Side chains at the interface between a nanobody and a GST-domain protein

The starting design is a 120-residue nanobody (VHH) that sits against a helix and a neighbouring strand of its target, a GST N-terminal domain-containing protein from the Parcubacteria group. None of these binders has been made or assayed, so structures and binding effects alike are computed predictions.

Target sequence: MLTLYLQPFCHYCERVLRFISEHELSVHTKDISREASVATELIALGGKRQVPYLIDETAGVSMYESADIIEYLKTHYVH

Starting design: QVQLQESGGGLVQPGGSLRLSCAASGSTSLIEIIGWYRQDPGKGRELVALIYSSGIIYYAGSVKGRFTISRDNAKNTVYLEMSSLKPEDTAVYYCNAQVPVTRNRKRHFWGQGTQVTVSS

A model of the two together, with the target as the first chain:
Amino acid sequence: MLTLYLQPFCHYCERVLRFISEHELSVHTKDISREASVATELIALGGKRQVPYLIDETAGVSMYESADIIEYLKTHYVH
Amino acid sequence: QVQLQESGGGLVQPGGSLRLSCAASGSTSLIEIIGWYRQDPGKGRELVALIYSSGIIYYAGSVKGRFTISRDNAKNTVYLEMSSLKPEDTAVYYCNAQVPVTRNRKRHFWGQGTQVTVSS
């Protein structure tokens, strides 16, 4: 299961979301601006309040940085 | 490289207490963060509590004051002592260990989970 932490008005989050949409990837999203608990969860998992942040629960990896996220998704879920 | 085994789950009445254990094996010296998540069927895993290798501890707001995380480094075991349990604490509880790979990327290891049911 893939989970992407994001927020509104985040240019880098939009780049990842566009890639997800273009390749029809199944990704759950969590918006850190909707609930304080989601932002706190992100900090606990990633170490800082920064988006986008990807968790691949099945592969057991997580990462910051939109470019790294896109390359990871491309390599493991697209070809 | 890291294997996690949970134990201690079960059925308990509201207001009761339970102690979960997570035994870690393998490359345990690499673990930066270890702790507990919980999950209802069909939902994502919710963070419950974490303990950092530095000794810093984090609790989710929903469990703060009721749950206590601790570790025994000699046994490579992490505990979750749950008290004042409520029906909404009913979930599968997973142990999770995080190992840094780079400054931007972490590897996660999960146990198989232990069921906690709070019901009268």

Residues are numbered sequentially along each chain, not by an antibody scheme. The binder's CDR3 loop runs beside the target strand, with Asn104, Lys106 and His108 forming backbone-to-backbone hydrogen bonds to target Tyr64, Ser62 and Gly60, respectively. Between them, binder Arg105 rests on target Met63, and binder Arg107 bonds to the backbone of target Gly60.

CDR2 covers the helix, where binder Leu50, Tyr52 and Tyr58 gather around target Ala44. From the framework, Tyr37 and Leu47 meet target Leu45 and Glu41, and binder Arg45 forms a salt bridge with target Glu57.

Every change is in the binder. Each mutant is built from, and compared with, the best design so far, which we call the parent sequence.

Mutant 1. Y52F removes the hydroxyl from CDR2 Tyr52, which hydrogen-bonds to the backbone of target Ala44. The variant is predicted to bind less tightly than the parent sequence, and the change is dropped. Its position on the target is uncertain, so no new contacts can be described. Phenylalanine keeps the ring but cannot donate that hydrogen bond, which suggests that the hydroxyl helps anchor CDR2.

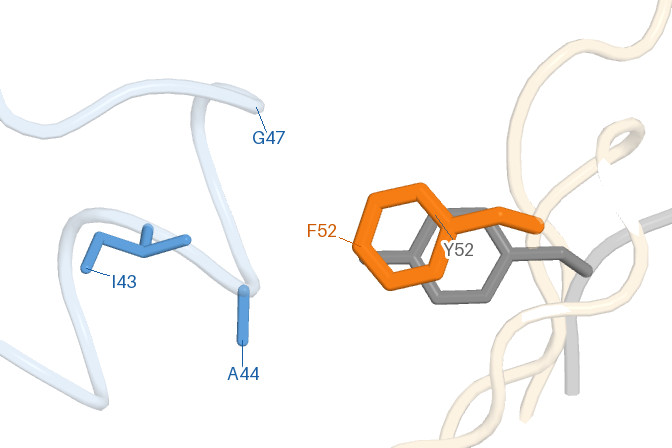
Y52F is shown near target Ile43, Ala44 and Gly47, with the old side chain in gray, the new one in orange and target residues in blue. In every panel, a dashed line is a polar contact in that particular model; only those that persist from model to model count as bonds in the text.

Mutant 2. H108L replaces the CDR3 histidine that lies against target Gly60 and Val61 and hydrogen-bonds to target Ser62. With H108L, the modelled binder may well hold the target more avidly, and this mutant becomes the parent sequence. Leu108 keeps the packing and the backbone bond to target Gly60, while giving up the bond to Ser62. A nonpolar side chain probably suits the surface around target Val61 well enough to outweigh that loss.

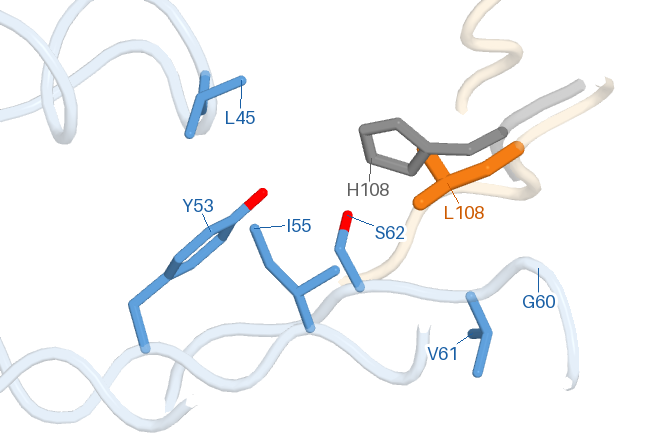
H108L is shown with target Leu45, Tyr53, Ile55, Gly60, Val61 and Ser62.

Mutant 3. L50F, K106Q and L108G come together. In CDR2, Leu50 touches target Ala44. In CDR3, Lys106 pairs with target Ser62 and now also bonds to the backbone of target Leu45, while Leu108 covers target Gly60 and Val61. Adding these changes is expected to make binding far weaker, so none is kept. No reliable bound arrangement emerges. Glycine removes the leucine's packing surface and loosens the backbone, and phenylalanine may crowd the helix, but the three effects cannot be separated.

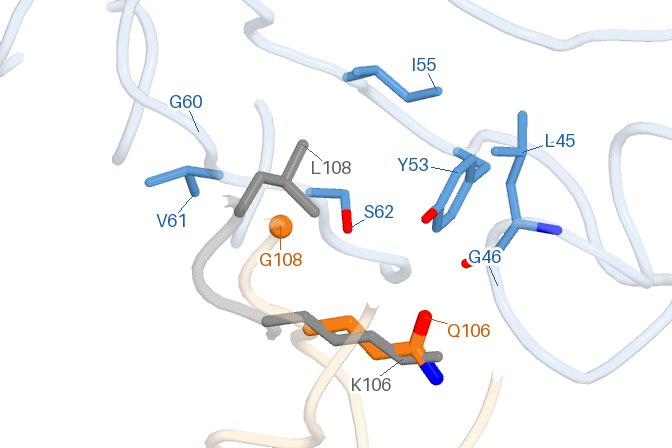
K106Q and L108G are shown among target residues including Leu45, Gly60, Val61 and Ser62.

Mutant 4. I57T in CDR2 and R103P in CDR3 alter residues with no lasting target contact, while K106R replaces the lysine bonded to target Leu45 and Ser62. The computed complex is tighter than that of the parent sequence, and all three changes carry forward. Arg106 makes the same bonds as the lysine, Thr57 and Pro103 do not engage the target, and binder Arg107 loses its bonds to the backbone of target Ala59 and Gly60. These contacts do not explain the gain. Proline may stiffen the loop, or arginine may offer better hydrogen-bond geometry.

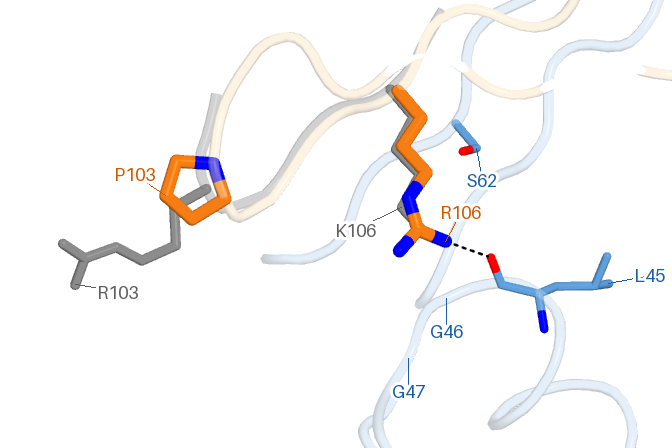
K106R and R103P are shown with target Leu45, Gly46, Gly47 and Ser62.

Mutant 5. Q98Y, R106I and L108N all fall in CDR3. Gln98 only grazes target Leu45, Arg106 bonds to target Leu45 and Ser62, and Leu108 lies over target Gly60 and Val61. With these changes, the binder is predicted to bind far less avidly, and the parent sequence stands. The mutant cannot be placed with confidence. Isoleucine has no side-chain hydrogen-bond donor, asparagine brings a polar group to a nonpolar patch, and tyrosine adds bulk, so any of them could contribute.

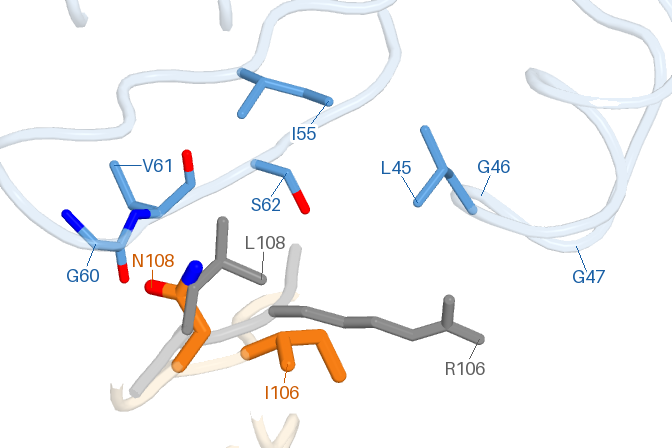
R106I and L108N, laid onto the pose of the parent sequence, are shown near target Leu45, Gly60, Val61 and Ser62.

Mutant 6. R105G removes the CDR3 side chain that lies across target Val61 and Met63. Adding R105G should make binding far weaker, according to the prediction, and Arg105 stays. The calculation finds no well-defined complex. Although arginine is charged at its tip, its long hydrocarbon stem can cover nonpolar residues. Glycine probably costs both that cover and some rigidity in the stretch that pairs with the target strand.

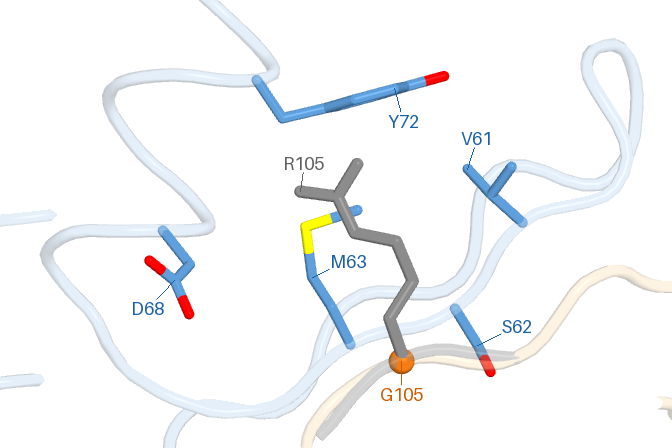
R105G is shown with target Val61, Ser62, Met63, Asp68 and Tyr72.

Mutant 7. I56S puts a small polar residue in place of a CDR2 isoleucine that has no persistent contact with the target. The I56S variant is predicted to bind more tightly than the parent sequence and takes its place. Ser56 makes no regular contact either, although binder Arg107 regains its bond to the backbone of target Gly60. Nothing at the changed position accounts for the result, so the effect may be indirect, perhaps through the shape of CDR2.

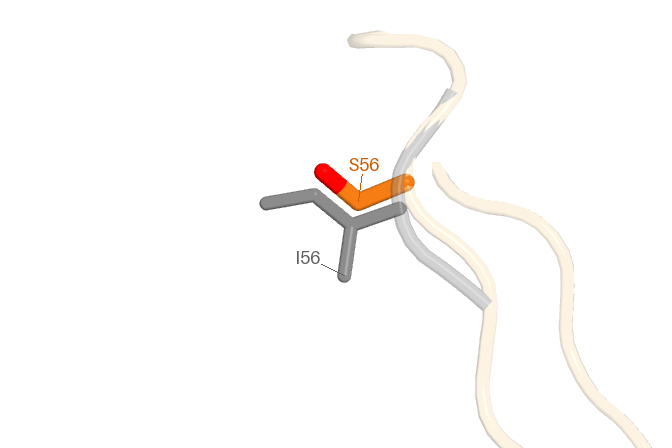
I56S is shown with no target residue close enough to be drawn.

Mutant 8. Y58H changes the CDR2 tyrosine that rests on Thr40 and Ala44 of the target helix. With Y58H, the modelled binder may well bind less avidly, so tyrosine is retained. His58 touches the same residues, while binder Arg107 loses its bond to target Gly60. The smaller, more polar ring likely covers the methyl groups of threonine and alanine less well. Touching the same partners does not guarantee an equally good fit.

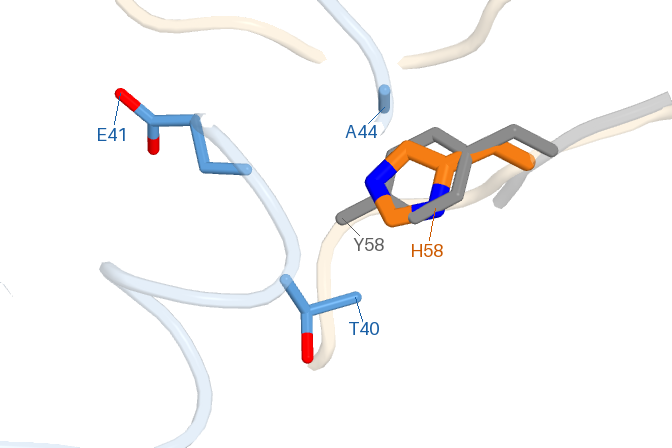
Y58H is shown beside target Thr40, Glu41 and Ala44.

Mutant 9. L108Q exchanges the CDR3 leucine on target Gly60 and Val61 for a polar residue of similar size. Adding L108Q is expected to make binding far weaker, and the change is discarded. Gln108 still bonds to and touches target Gly60, but it leaves Val61. Binder Arg105 also loses target Val61, and binder Arg107 and Trp110 lose their bonds to the backbone of target Gly60 and Glu57, respectively. This single change suggests that nonpolar packing at position 108 helps seat the neighbouring residues as well.

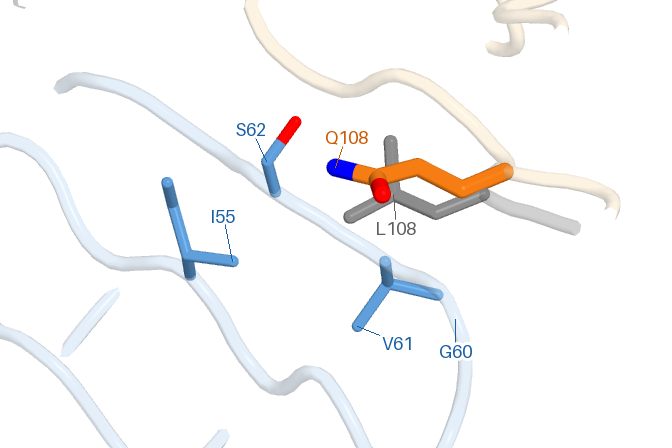
L108Q is shown with target Ile55, Gly60, Val61 and Ser62.

Mutant 10. Y52W enlarges the CDR2 residue that hydrogen-bonds to the backbone of target Ala44. The computed complex with the Y52W variant is less tight than with the parent sequence, which stays unchanged. Trp52 leans on target Ala44 but makes no hydrogen bond. Since phenylalanine also falls short, an aromatic ring alone seems insufficient, and the placement of the tyrosine hydroxyl probably matters.

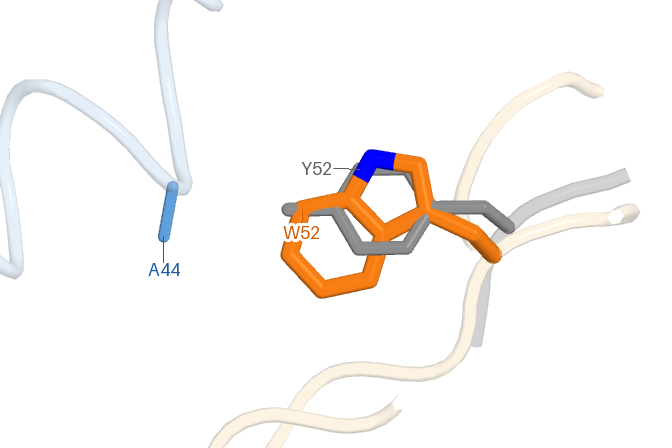
Y52W is shown next to target Ala44.

Mutant 11. L50M alters the CDR2 leucine on target Ala44, Q98R the CDR3 glutamine that brushes target Leu45, and R106K the arginine bonded to target Leu45 and Ser62. With this set, the binder is predicted to bind far less avidly, and none of it is kept. Met50 still meets target Ala44, and Arg98 bonds to that residue's backbone and touches target Leu45. Lys106 stays paired with target Ser62 but trades the Leu45 bond for contact with target Gly46. In the framework, Tyr37 gains contact with target Leu45, while Arg45 loses its packing against target Glu57. The contacts do not explain so large a drop, and they show that added interactions need not improve a design.

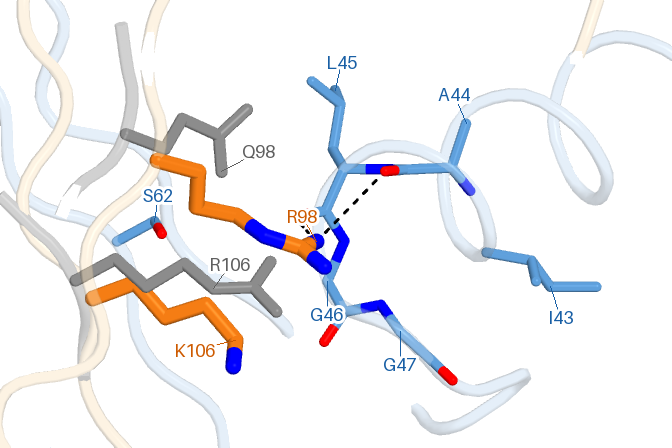
R106K and Q98R are shown with target Ile43 through Gly47 and Ser62.

Mutant 12. R105K swaps the CDR3 arginine lying on target Val61 and Met63 for another long, positive residue. Adding R105K should leave predicted binding about the same, and the parent sequence keeps arginine. Lys105 covers the same target residues. Taken with the glycine result, this suggests that the position needs a long side chain for packing more than it needs arginine's particular tip.

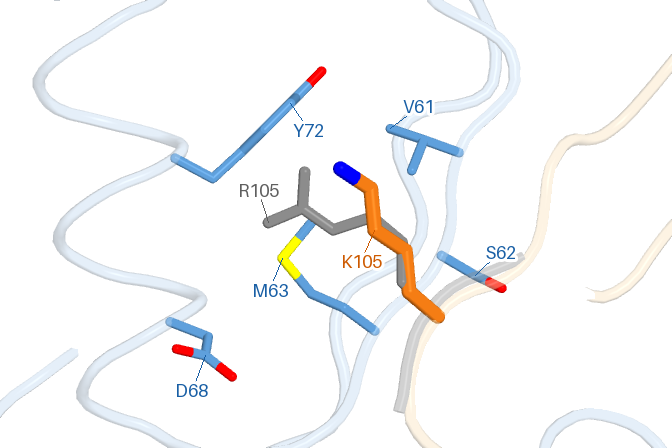
R105K is shown with target Val61, Ser62, Met63, Asp68 and Tyr72.

Mutant 13. R106Y places an aromatic ring where CDR3 Arg106 bonds to the backbones of target Leu45 and Ser62. The variant is computed to bind less tightly than the parent sequence and is set aside. Tyr106 preserves the backbone pairing with target Ser62 but loses the bond to Leu45, and the salt bridge from binder Arg45 to target Glu57 also disappears. A flexible, positive side chain is probably better at reaching a backbone carbonyl near the end of the helix.

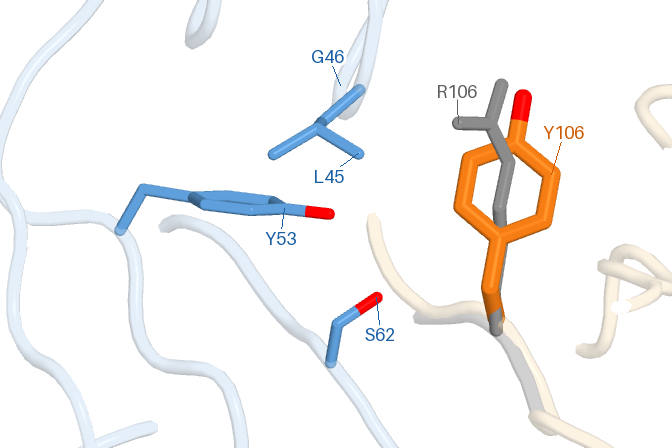
R106Y is shown with target Leu45, Gly46, Tyr53 and Ser62.

Mutant 14. Y58V replaces the CDR2 ring over target Thr40 and Ala44 with a short, branched side chain. With Y58V, the modelled binder may well bind far less avidly, so Tyr58 remains. The mutant has no dependable placement on the target. Valine is nonpolar but probably too short to span this patch, and the milder loss with histidine fits a preference for a broad, flat ring.

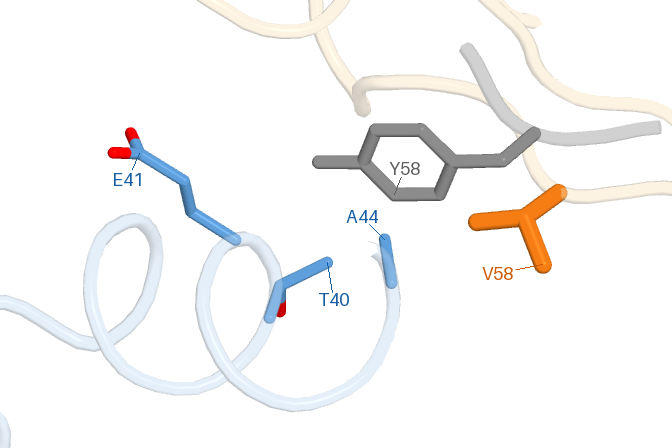
Y58V is shown beside target Thr40, Glu41 and Ala44.

Mutant 15. I33P, Y58N and L108S change one residue in each CDR. Ile33 lightly touches target Ala44 and Leu45, Tyr58 covers target Thr40 and Ala44, and Leu108 covers target Gly60 and Val61. Adding the three is expected to make binding far weaker, and they are dropped. The bound structure is too uncertain to read. Smaller polar residues at 58 and 108 plausibly sacrifice packing, in line with the single changes there, and proline may distort CDR1, but their shares are unknown.

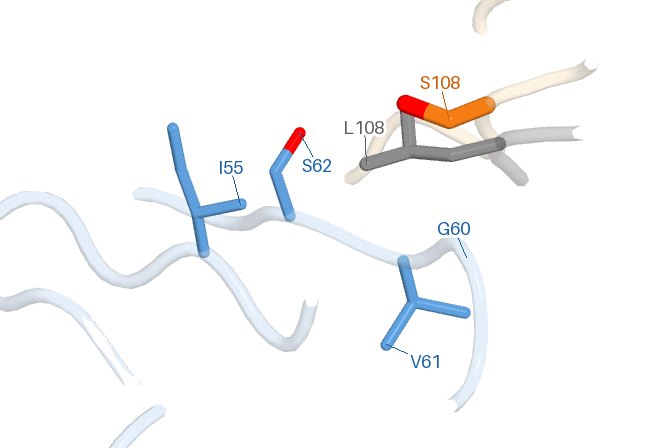
L108S is shown with target Ile55, Gly60, Val61 and Ser62.

Mutant 16. Y52F and Y58L alter both CDR2 tyrosines around target Ala44, while N104I alters the CDR3 residue whose backbone pairs with target Tyr64. The predicted complex is far less tight than that of the parent sequence, which is retained. No clear binding geometry is found. Y52F is unfavorable alone in the starting design, and leucine removes the ring at 58, so CDR2 could account for much of the loss. The effect of N104I itself remains open.

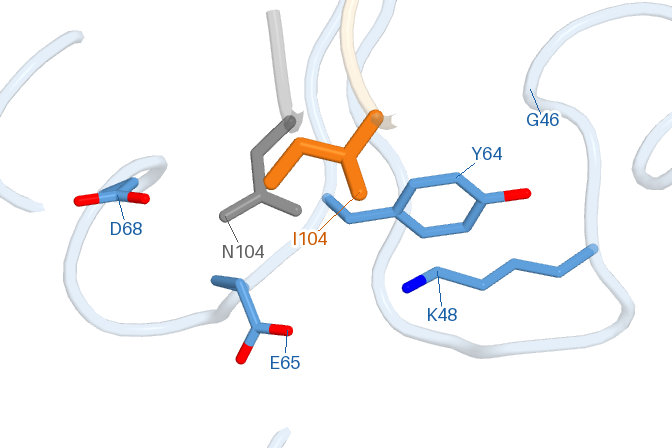
N104I is shown with target Gly46, Lys48, Tyr64, Glu65 and Asp68.

Mutant 17. L30S and E32D in CDR1, with T102S in CDR3, shrink residues that make no sustained contact with the target. With these changes, the modelled binder may well bind more avidly, and all three enter the parent sequence. The new residues also lack regular target contacts, and binder Arg106 and Arg107 lose their bonds to the backbone of target Leu45 and Gly60, respectively. The contacts leave this gain unexplained. Altered loop conformations are a possibility, but no single change can take the credit.

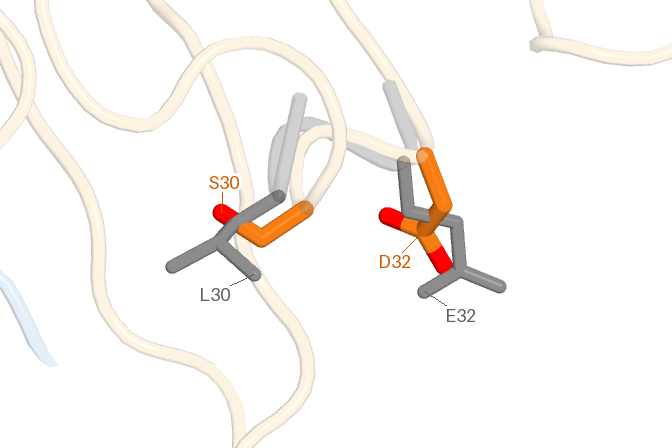
L30S and E32D are shown with no target residue near enough to be drawn.

Mutant 17 is the best design overall and is predicted to bind far better than the starting design. It carries L30S, E32D, I56S, I57T, T102S, R103P, K106R and H108L, and its interface is modelled with confidence.

Final design: QVQLQESGGGLVQPGGSLRLSCAASGSTSSIDIIGWYRQDPGKGRELVALIYSSGSTYYAGSVKGRFTISRDNAKNTVYLEMSSLKPEDTAVYYCNAQVPVSPNRRRLFWGQGTQVTVSS

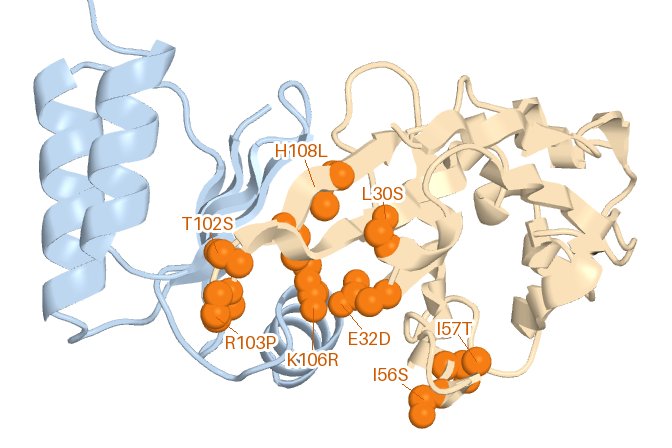
The whole final complex is shown with the target in pale blue, the binder in pale orange and the side chains that differ from the start as orange spheres.

What does this target want from a binder? Along the strand, the predictions favor a CDR3 whose backbone at 104, 106 and 108 pairs with target Tyr64, Ser62 and Gly60. They favor nonpolar leucine at 108 and a long side chain, arginine or lysine, at 105 over target Val61 and Met63. Arginine is preferred to tyrosine at 106, although its bond to target Leu45 is absent from the final design and its advantage over lysine is never isolated. Binder Asn104 also bonds to target Lys48, and framework Arg45 and Trp110 hold target Glu57, though none of these is varied alone.

On the helix, the predictions favor tyrosine at binder position 52, apparently for its hydrogen bond to the backbone of target Ala44, and tyrosine at 58 to cover target Thr40 and Ala44, with binder Leu50 alongside. They disfavor glycine at 105, polar residues at 108, smaller side chains at 58, and phenylalanine or tryptophan at 52. Once these positions are satisfied, the remaining predicted gains come mostly with smaller residues at loop positions that have no steady hold on the target.